# Fitting a minibinder to a lipocalin-like protein from Zhouia

A phenylalanine sits on a loop of the target, a lipocalin-like domain-containing protein from Zhouia, beside strands bearing aromatic, aliphatic and charged side chains. A 73-residue minibinder is modelled against this site. All structures and outcomes here come from computational prediction, and none has been measured.

Target sequence: MRSFLYLIAFIFLFTNCTTPVKEQINSLNGYWEIHKVEFPSGETKTYDINKFVDFIELKTDTSGIRKKLAPKIDGSFSSNNDHEDFRVSIQNKHLYLIYSTPFAEWKEEVLKVNKDQLIVINKEKLKYFYKRYKKLTLN

Starting binder: EDEEGDVELTEEDYAELVASGIAYVRKQVAEPPMSKGEQTMVFVRYIKGLLPRLSKSRLKRLARLFKRAAFGE

Folding the sequences together gives this model.
Amino acid sequence: MRSFLYLIAFIFLFTNCTTPVKEQINSLNGYWEIHKVEFPSGETKTYDINKFVDFIELKTDTSGIRKKLAPKIDGSFSSNNDHEDFRVSIQNKHLYLIYSTPFAEWKEEVLKVNKDQLIVINKEKLKYFYKRYKKLTLN
Amino acid sequence: EDEEGDVELTEEDYAELVASGIAYVRKQVAEPPMSKGEQTMVFVRYIKGLLPRLSKSRLKRLARLFKRAAFGE
């Protein structure tokens, strides 16, 4: 029992892995579709079909771009030339995307990011829940 | 048209552009809600589309006036 308890504790420690920050940052890449927004009141609004998806592309380990793309039926995207540049920052174990332009600055805290989900909250306390955008495929 | 010249704006032009820009930003209601920074950039791009030769300094002034009018800043 004594040695078995240490083994069980070892297993629990091993199974309580946290995702490395680098892996979290790399998971930002890709196409994201909004499915829910939570307002500061706790009210929610859900989204099923969206005109736009958000595309995130890291340019370095700590910077990237974000832009809106309109999916087309043929699987391509239409876009204007606009994008937002961002920096990645870690402050007190919190992960932030910091957007800065000559006209405005804002940030989003990344509450969760993995292969399936992106959850961010902004200064106005709007919480955005994204899922990976998936094209319709035959069969 | 002089490609090197800046667009001149009167004080009335600033007020009209801010008012029309607020209306334009509000027409995005079908989109997910945007942060104040995102709304400011939608406004900025709206003005750039209307006045592509406008100087950056005048555009920055319009952005400040928009934020004041839209957000009470």
């Amino acid at each position: 029992m004594r040695s078995f308890l240490y083994l069980i504790a070892f297993i629990f420690l091993f199974t309580n892995c946290t995702t490395p920050v680098k892996e979290q940052i790399n998971s930002l890449n890709g196409y994201w579709e909004i499915h829910k927004v939570e307002f500061p009141s706790g009210e929610t609004k859900t989204y099923d079909i969206n005109k736009f998806v958000d595309f995130i592309e890291l340019k370095t380990d700590t910077s990237g771009i974000r832009k809106k793309l309109a999916p087309k039926i043929d699987g391509s995207f239409s876009s204007n030339n606009d994008h937002e540049d961002f920096r990645v920052s870690i402050q007190n174990k919190h992960l932030y995307l910091i957007y800065s332009t000559p006209f405005a600055e804002w940030k989003e805290e990344v509450l969760k990011v993995n292969k399936d989900q992106l959850i961010v909250i902004n200064k106005e306390k709007l919480k955005y829940f994204y899922k990976r955008y998936k094209k319709l495929t035959l069969n | 048209e002089d490609e090197e010249g800046d667009v001149e704006l009167t004080e009335e032009d600033y007020a009209e552009l801010v008012a029309s820009g607020i209306a334009y930003v509000r027409k995005q209601v079908a989109e997910p809600p945007m942060s104040k920074g995102e709304q400011t950039m939608v406004f900025v791009r709206y003005i750039k589309g209307l006045l592509p030769r406008l100087s950056k300094s005048r555009l920055k002034r319009l952005a400040r006036l928009f934020k004041r009018a839209a957000f009470g800043e």

Initially, the binder's second and third helices gather around target Phe103, while the loop before helix 2 lies across the target's strands. Each variant edits the incumbent, the best design so far, and is compared with it.

## Variant 1

What do K48R in helix 2 and K56E in helix 3 do together?

Prediction: The variant ranks better and becomes the incumbent. Lys48 has no lasting contact and Lys56 only grazes target Phe103, whereas Arg48 and Glu56 both rest against it. Charged side chains have nonpolar stems that can cover a ring, which may explain the gain, though neither edit is tested alone.

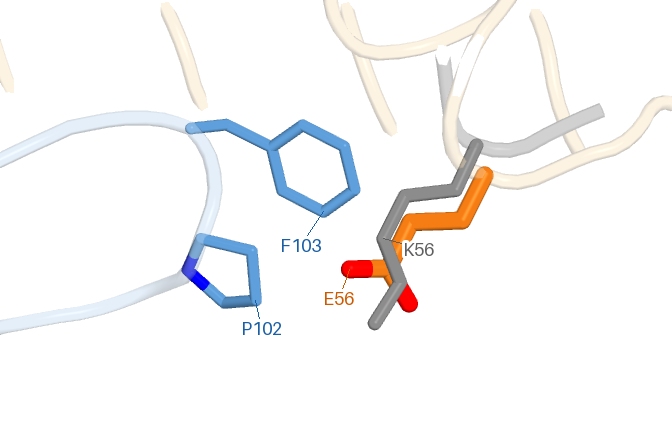
K56E is shown near target Pro102 and Phe103, with the old side chain gray, the new one orange and target residues blue. Each close-up shows one of several predicted models, with close polar atoms joined by dashes; some don't hold up in repeat predictions, and the text doesn't count them.

## Variant 2

How does the binder fare with V29I in helix 1 and M41F in helix 2?

Prediction: It ranks far worse, and the model cannot place it reliably. Val29 only brushes target Lys45, but Met41 nestles among target Thr101, Phe103 and Trp106. A rigid ring may fit there less easily than flexible methionine, although V29I could also contribute.

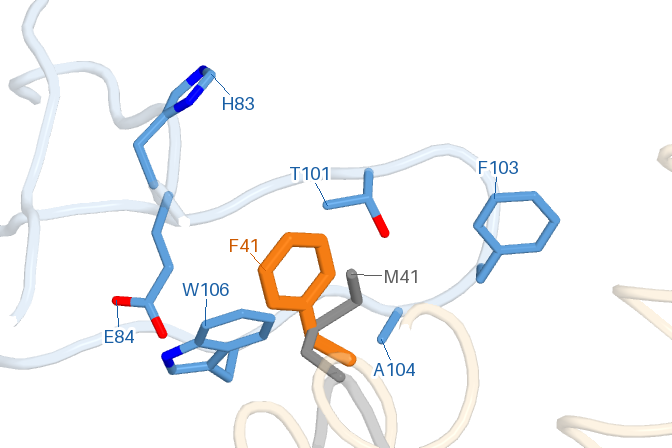
M41F is shown with target residues including Thr101, Phe103 and Trp106.

## Variant 3

What follows from G37V and R48W, both in helix 2?

Prediction: Predicted affinity falls sharply, leaving no trustworthy pose. In the incumbent, Gly37 lies just off target Ala104 and Trp106, and Arg48 leans on target Phe103. Both replacements add bulk, so crowding at either is plausible.

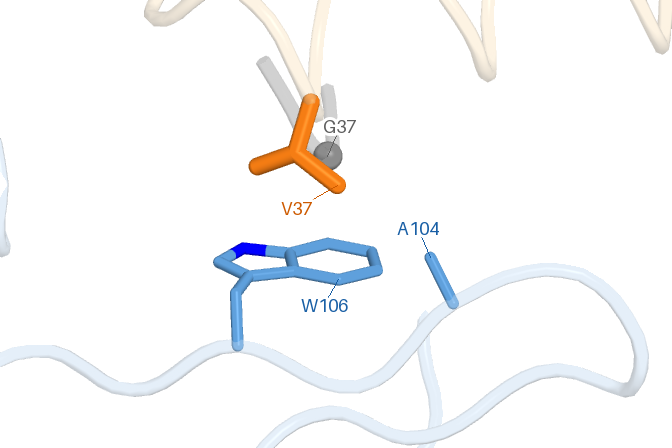
G37V is shown beside target Ala104 and Trp106.

## Variant 4

Does E56Y in helix 3 help or hurt?

Prediction: It is expected to hurt. Tyr56 touches target Phe103, just as Glu56 does. Pairing aromatic rings can be favorable, but brings no new partner here, and the contacts leave the decline unexplained.

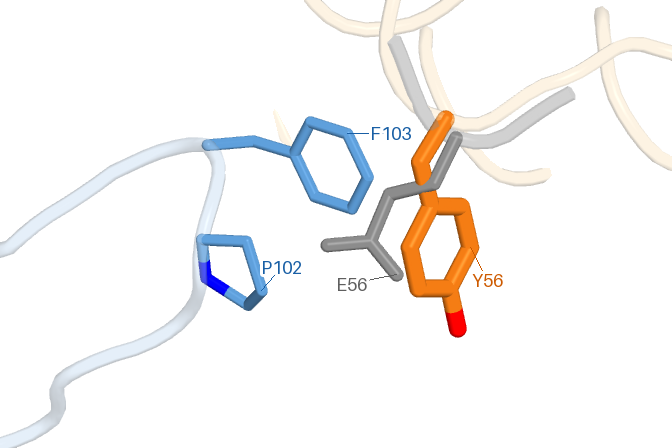
E56Y is shown near target Pro102 and Phe103.

## Variant 5

What happens with G37M alone in helix 2?

Prediction: The variant ranks worse. Where glycine hardly reaches the target, Met37 presses against its Ala104, Glu105 and Trp106, and binder Met41 also gains target Ala104. More contact need not mean a better fit: a long side chain may strain this close approach.

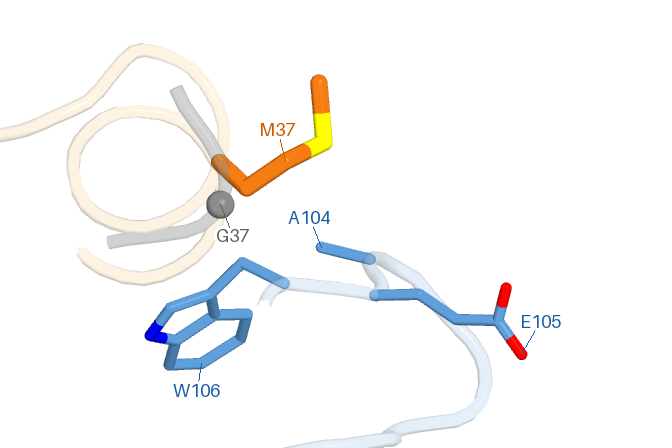
G37M is shown with target Ala104, Glu105 and Trp106.

## Variant 6

What is the effect of S35T, in the loop before helix 2?

Prediction: Predicted affinity falls. Ser35 skims target Trp106, Asn122, Glu124 and Tyr128. Thr35 settles against Trp106 and Asn122, but binder Pro33 loses target Leu126. The added methyl may nudge the loop out of position.

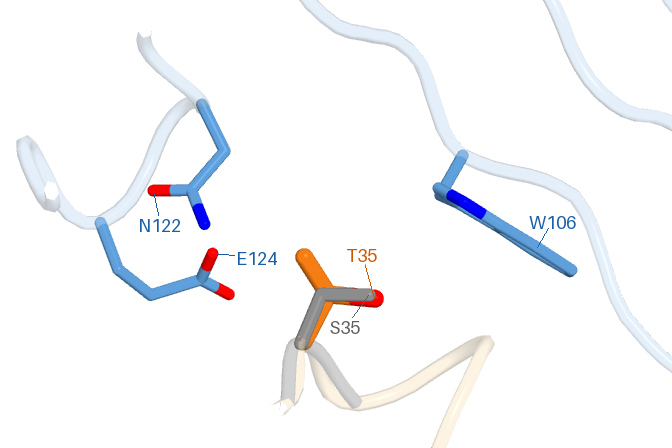
S35T is shown with target Trp106, Asn122 and Glu124.

## Variant 7

How do A63F and K67R in helix 3 compare with the incumbent?

Prediction: The pair ranks far worse, with no dependable placement. In the incumbent, Ala63 sits against target Phe103 and Lys67 hydrogen-bonds to that residue's backbone. A ring at 63 might take space Phe103 needs, but its effect cannot be separated from the arginine's.

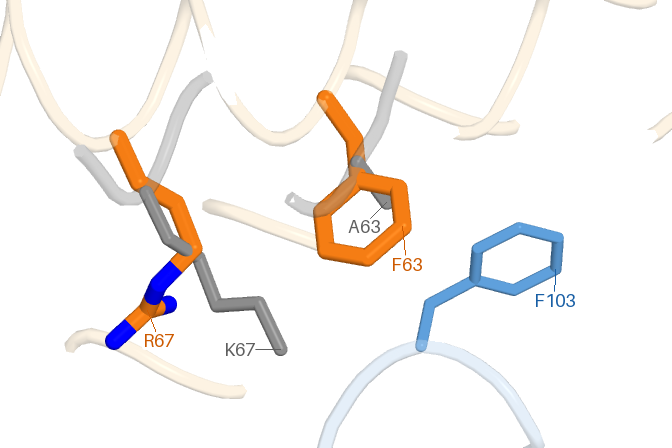
A63F and K67R are shown around target Phe103.

## Variant 8

What comes of G37Y in helix 2 with K60M in helix 3?

Prediction: These edits are expected to hurt greatly, and the binder's position becomes uncertain. Tyrosine may crowd the approach to target Ala104 and Trp106, as suspected for Met37. Replacing Lys60 also removes a charge and alters a side chain lying along target Pro102 and Phe103, so either edit could be responsible.

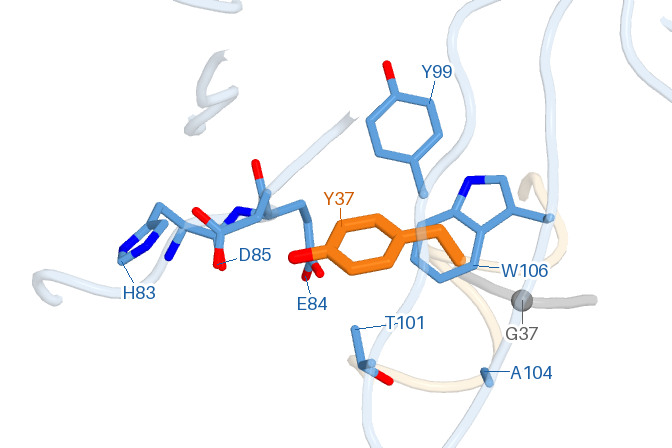
G37Y is shown with the variant laid onto the earlier design's pose, among target residues including Thr101, Ala104 and Trp106.

## Variant 9

Where does R45Q in helix 2 leave the design?

Prediction: It ranks worse. Arg45 forms salt bridges with target Asp82 and Glu84 and a hydrogen bond to the backbone of target His83. The shorter, neutral Gln45 scarcely reaches Asp82, so losing hold of this acidic patch is the likely cost.

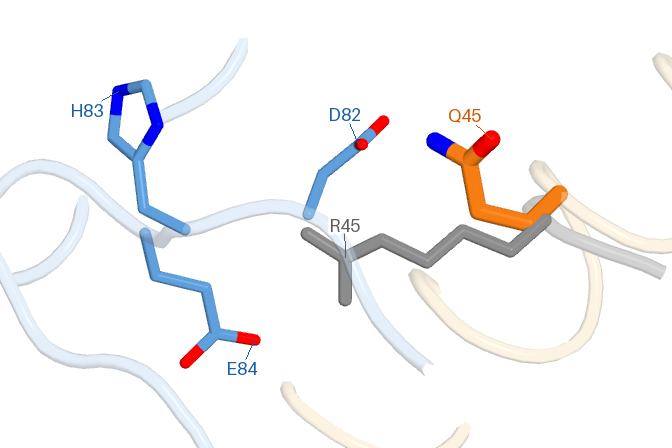
R45Q is shown with target Asp82, His83 and Glu84.

## Variant 10

What does R48L do in helix 2?

Prediction: Predicted affinity drops. Arg48 reaches target Phe103, while Leu48 makes no persistent contact. Farther away, binder Pro32 loses target Ile34 and Pro33 loses target Leu126. Reach seems to matter more here than hydrophobicity alone.

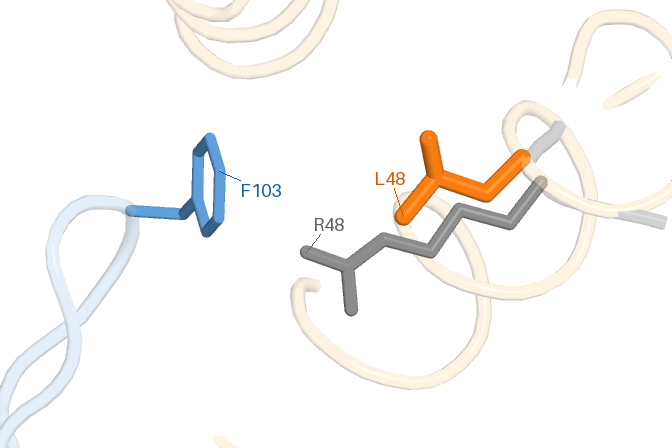
R48L is shown near target Phe103.

## Variant 11

Do V44L in helix 2 and K60I in helix 3 help or hurt?

Prediction: Together they are expected to hurt. Leu44 keeps valine's contact with target Phe103. Ile60 also touches the ring but gives up lysine's contact with target Pro102, and binder Ala63 loses Phe103. Either edit may disturb the fit around this loop.

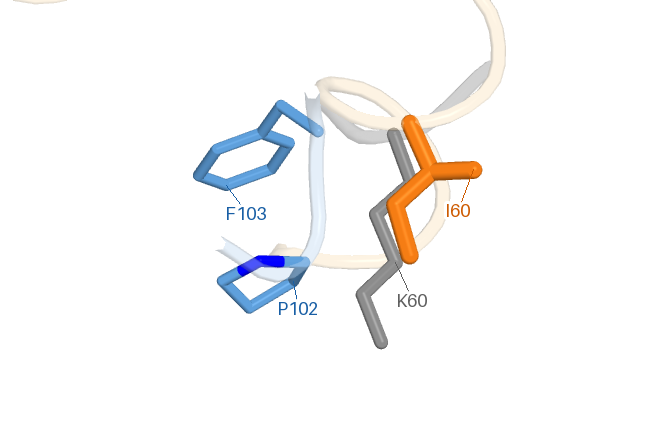
K60I is shown with target Pro102 and Phe103.

## Variant 12

How does V44W in helix 2 turn out?

Prediction: The variant ranks worse. Val44 touches only target Phe103, while Trp44 also meets target Pro102 and Thr101, hydrogen-bonding to the latter. However, binder Met41 trades Phe103 for target Glu84, and binder Lys60 loses Pro102. The large indole appears to gain at its neighbors' expense.

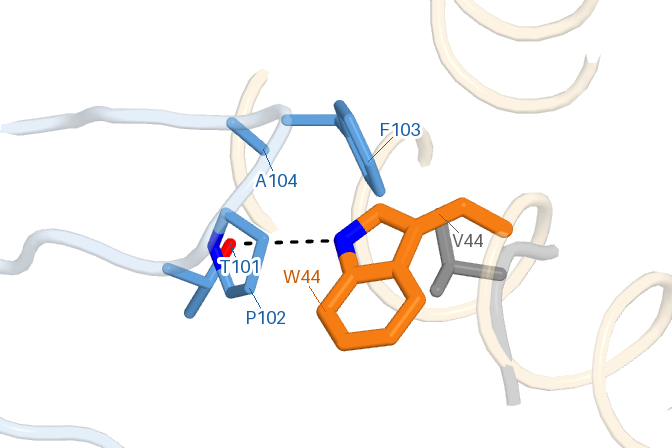
V44W is shown with target Thr101, Pro102, Phe103 and Ala104.

## Variant 13

What results from R45H and I47V, both in helix 2?

Prediction: Predicted affinity rises, and both edits enter the incumbent. His45 gives up arginine's salt bridges but stays against target Asp82 and hydrogen-bonds to target Glu84, which binder Met41 now touches too. Unlike glutamine, histidine keeps the acidic patch engaged. Neither Ile47 nor Val47 makes lasting target contact, yet an indirect contribution remains possible.

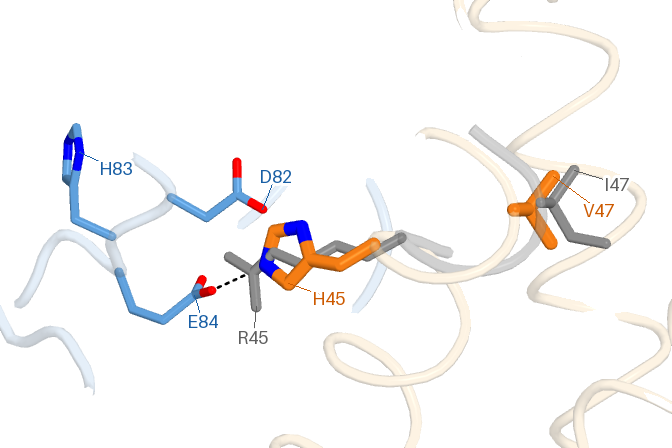
R45H and I47V are shown with target Asp82, His83 and Glu84.

## Variant 14

What is the consequence of F43M in helix 2?

Prediction: The design ranks far worse. Neither side chain touches the target consistently, so the interface contacts offer no explanation. Phe43 may support the binder's own fold, holding the helices in position.

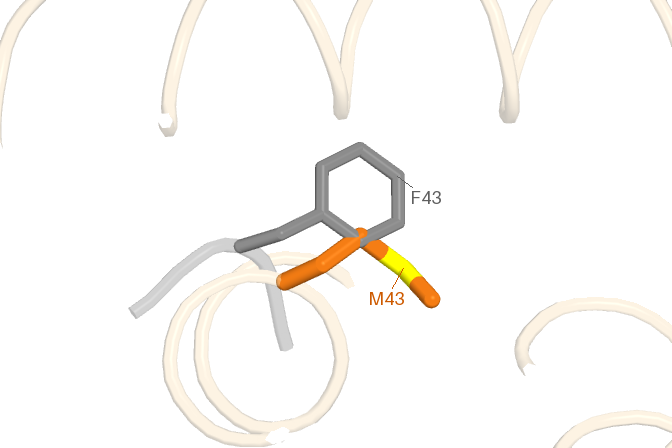
F43M is shown with no target residue close enough to be drawn.

## Variant 15

What does P32F do in the loop after helix 1?

Prediction: The variant ranks far better and takes over as the incumbent. Pro32 touches only target Tyr47 in the preceding design, whereas Phe32 spreads across target Ile34, Val37, Tyr47 and Tyr128, a nonpolar patch suited to an aromatic ring.

The binder's backbone also gains hydrogen bonds, from Ala30 to target Lys45 and from Glu31 to target Lys45 and Tyr47. Glu31 gives up its salt bridge with Lys45 and its packing against Tyr47, and binder Met41 loses target Glu84. Better burial and a backbone freed from proline's constraint probably outweigh these losses.

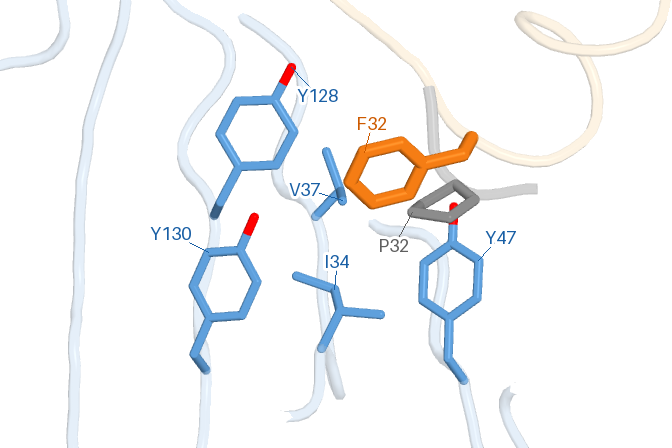
P32F is shown among target Ile34, Val37, Tyr47, Tyr128 and Tyr130.

## Variant 16

How do F32G in the loop and E38D in helix 2 fare?

Prediction: Predicted affinity falls steeply, and no convincing pose emerges. Glycine removes the ring covering the target's nonpolar patch. Aspartate shortens a side chain that rests on target Trp106, while retaining a negative charge that, in Glu38, lies near target Glu108. Both edits could contribute.

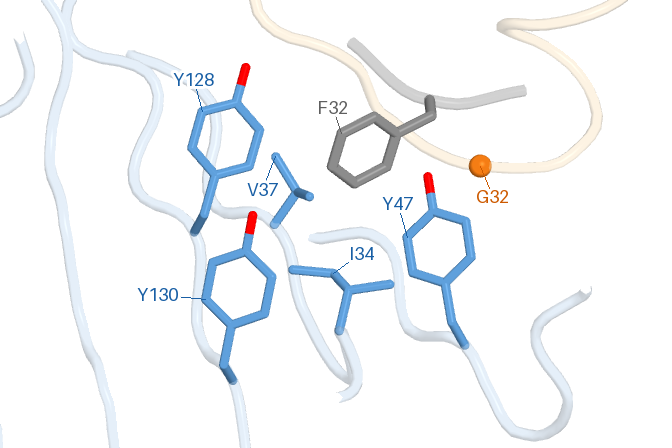
F32G is shown among target Ile34, Val37, Tyr47, Tyr128 and Tyr130.

## Variant 17

What happens when F32P in the loop accompanies H45Q in helix 2?

Prediction: The combination ranks far worse. Of phenylalanine's partners, Pro32 keeps only target Tyr47, and the backbone hydrogen bonds of binder Ala30 and Glu31 disappear. Gln45 merely grazes target Asp82, with which the incumbent's His45 forms a hydrogen bond. Earlier variants suggest that both edits carry a cost.

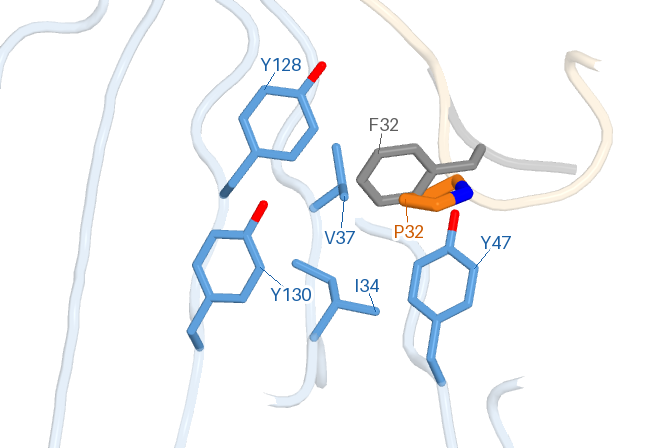
F32P is shown among target Ile34, Val37, Tyr47, Tyr128 and Tyr130.

## Variant 18

What about F32A in the loop with H45A in helix 2?

Prediction: They are expected to hurt badly. Ala32 leaves the patch and touches target Phe52, while Ala45 hardly reaches target Asp82. Binder Glu31 loses its hydrogen bond to target Tyr47, Pro33 loses target Leu126, and Lys36 swaps its hydrogen bond to target Glu124 for simple contact. Alanine may be too small at either position, and the loop appears to slip.

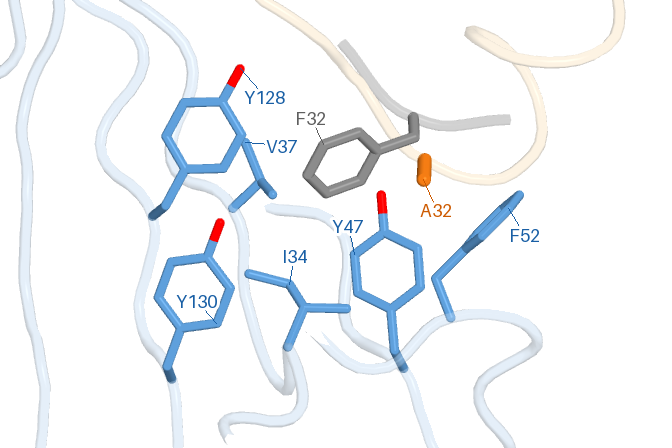
F32A is shown with target residues including Ile34, Val37, Tyr47, Phe52 and Tyr128.

## Variant 19

What is the effect of G37P in helix 2 with K67I in helix 3?

Prediction: The ranking is about level, so the incumbent stays. Pro37 rests on target Trp106, which glycine only skims, while Ile67 forfeits lysine's hydrogen bond to the backbone of target Phe103.

Elsewhere, binder Ser35, Met41 and His45 gain target Glu124, Ala104 and Glu84, respectively. Binder Ala30 and Glu31 lose their bonds to target Lys45, and Phe32 loses target Val37. Gains and losses may cancel, and compact proline may suit the start of this helix better than long methionine.

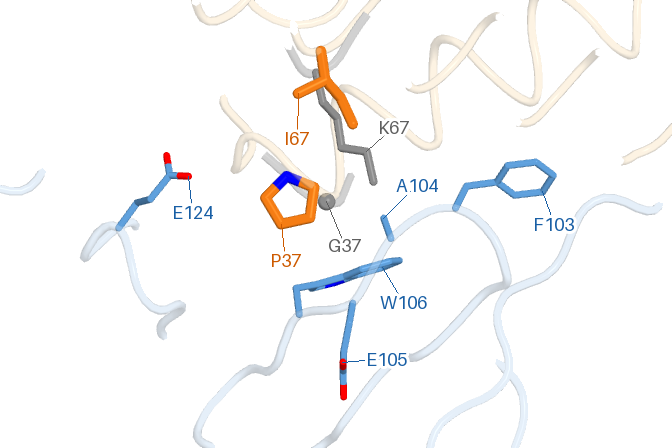
G37P and K67I are shown with target Phe103, Ala104, Glu105, Trp106 and Glu124.

## What this target wants from a binder

The best design comes from variant 15 and carries P32F, R45H, I47V, K48R and K56E. It ranks far better than the start, with a confidently predicted interface.

Final binder: EDEEGDVELTEEDYAELVASGIAYVRKQVAEFPMSKGEQTMVFVHYVRGLLPRLSESRLKRLARLFKRAAFGE

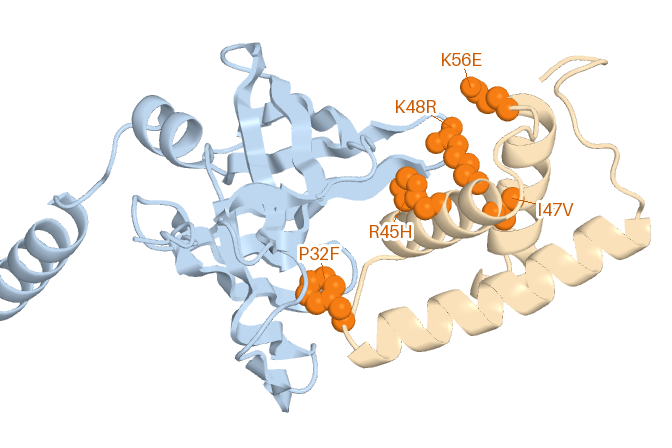
The final complex is shown with the target pale blue, the binder pale orange and side chains that differ from the start as orange spheres.

The predictions favor phenylalanine at binder position 32, covering target Ile34, Val37, Tyr47 and Tyr128. This is the clearest gain from a single edit. Beside it, the backbone of binder residues 30 and 31 bonds to the target, and Pro33 meets target Val37, Phe39 and Leu126.

Around target Phe103, they favor a close-fitting collar of flexible Met41, small Val44 and Ala63, Leu59, and the long, charged Arg48, Glu56 and Lys60. Several of these are tested only in paired edits, and Leu59 is never varied. At binder position 45, the preference is for a hydrogen-bond donor that stays engaged with target Asp82 or Glu84, as histidine and arginine do and glutamine does not.

The predictions argue against extra bulk at binder positions 35 and 44, long side chains at 37, leucine at 48 and tyrosine at 56, even where contacts are kept or added. They also favor retaining binder Phe43, which appears to matter without steadily touching the target.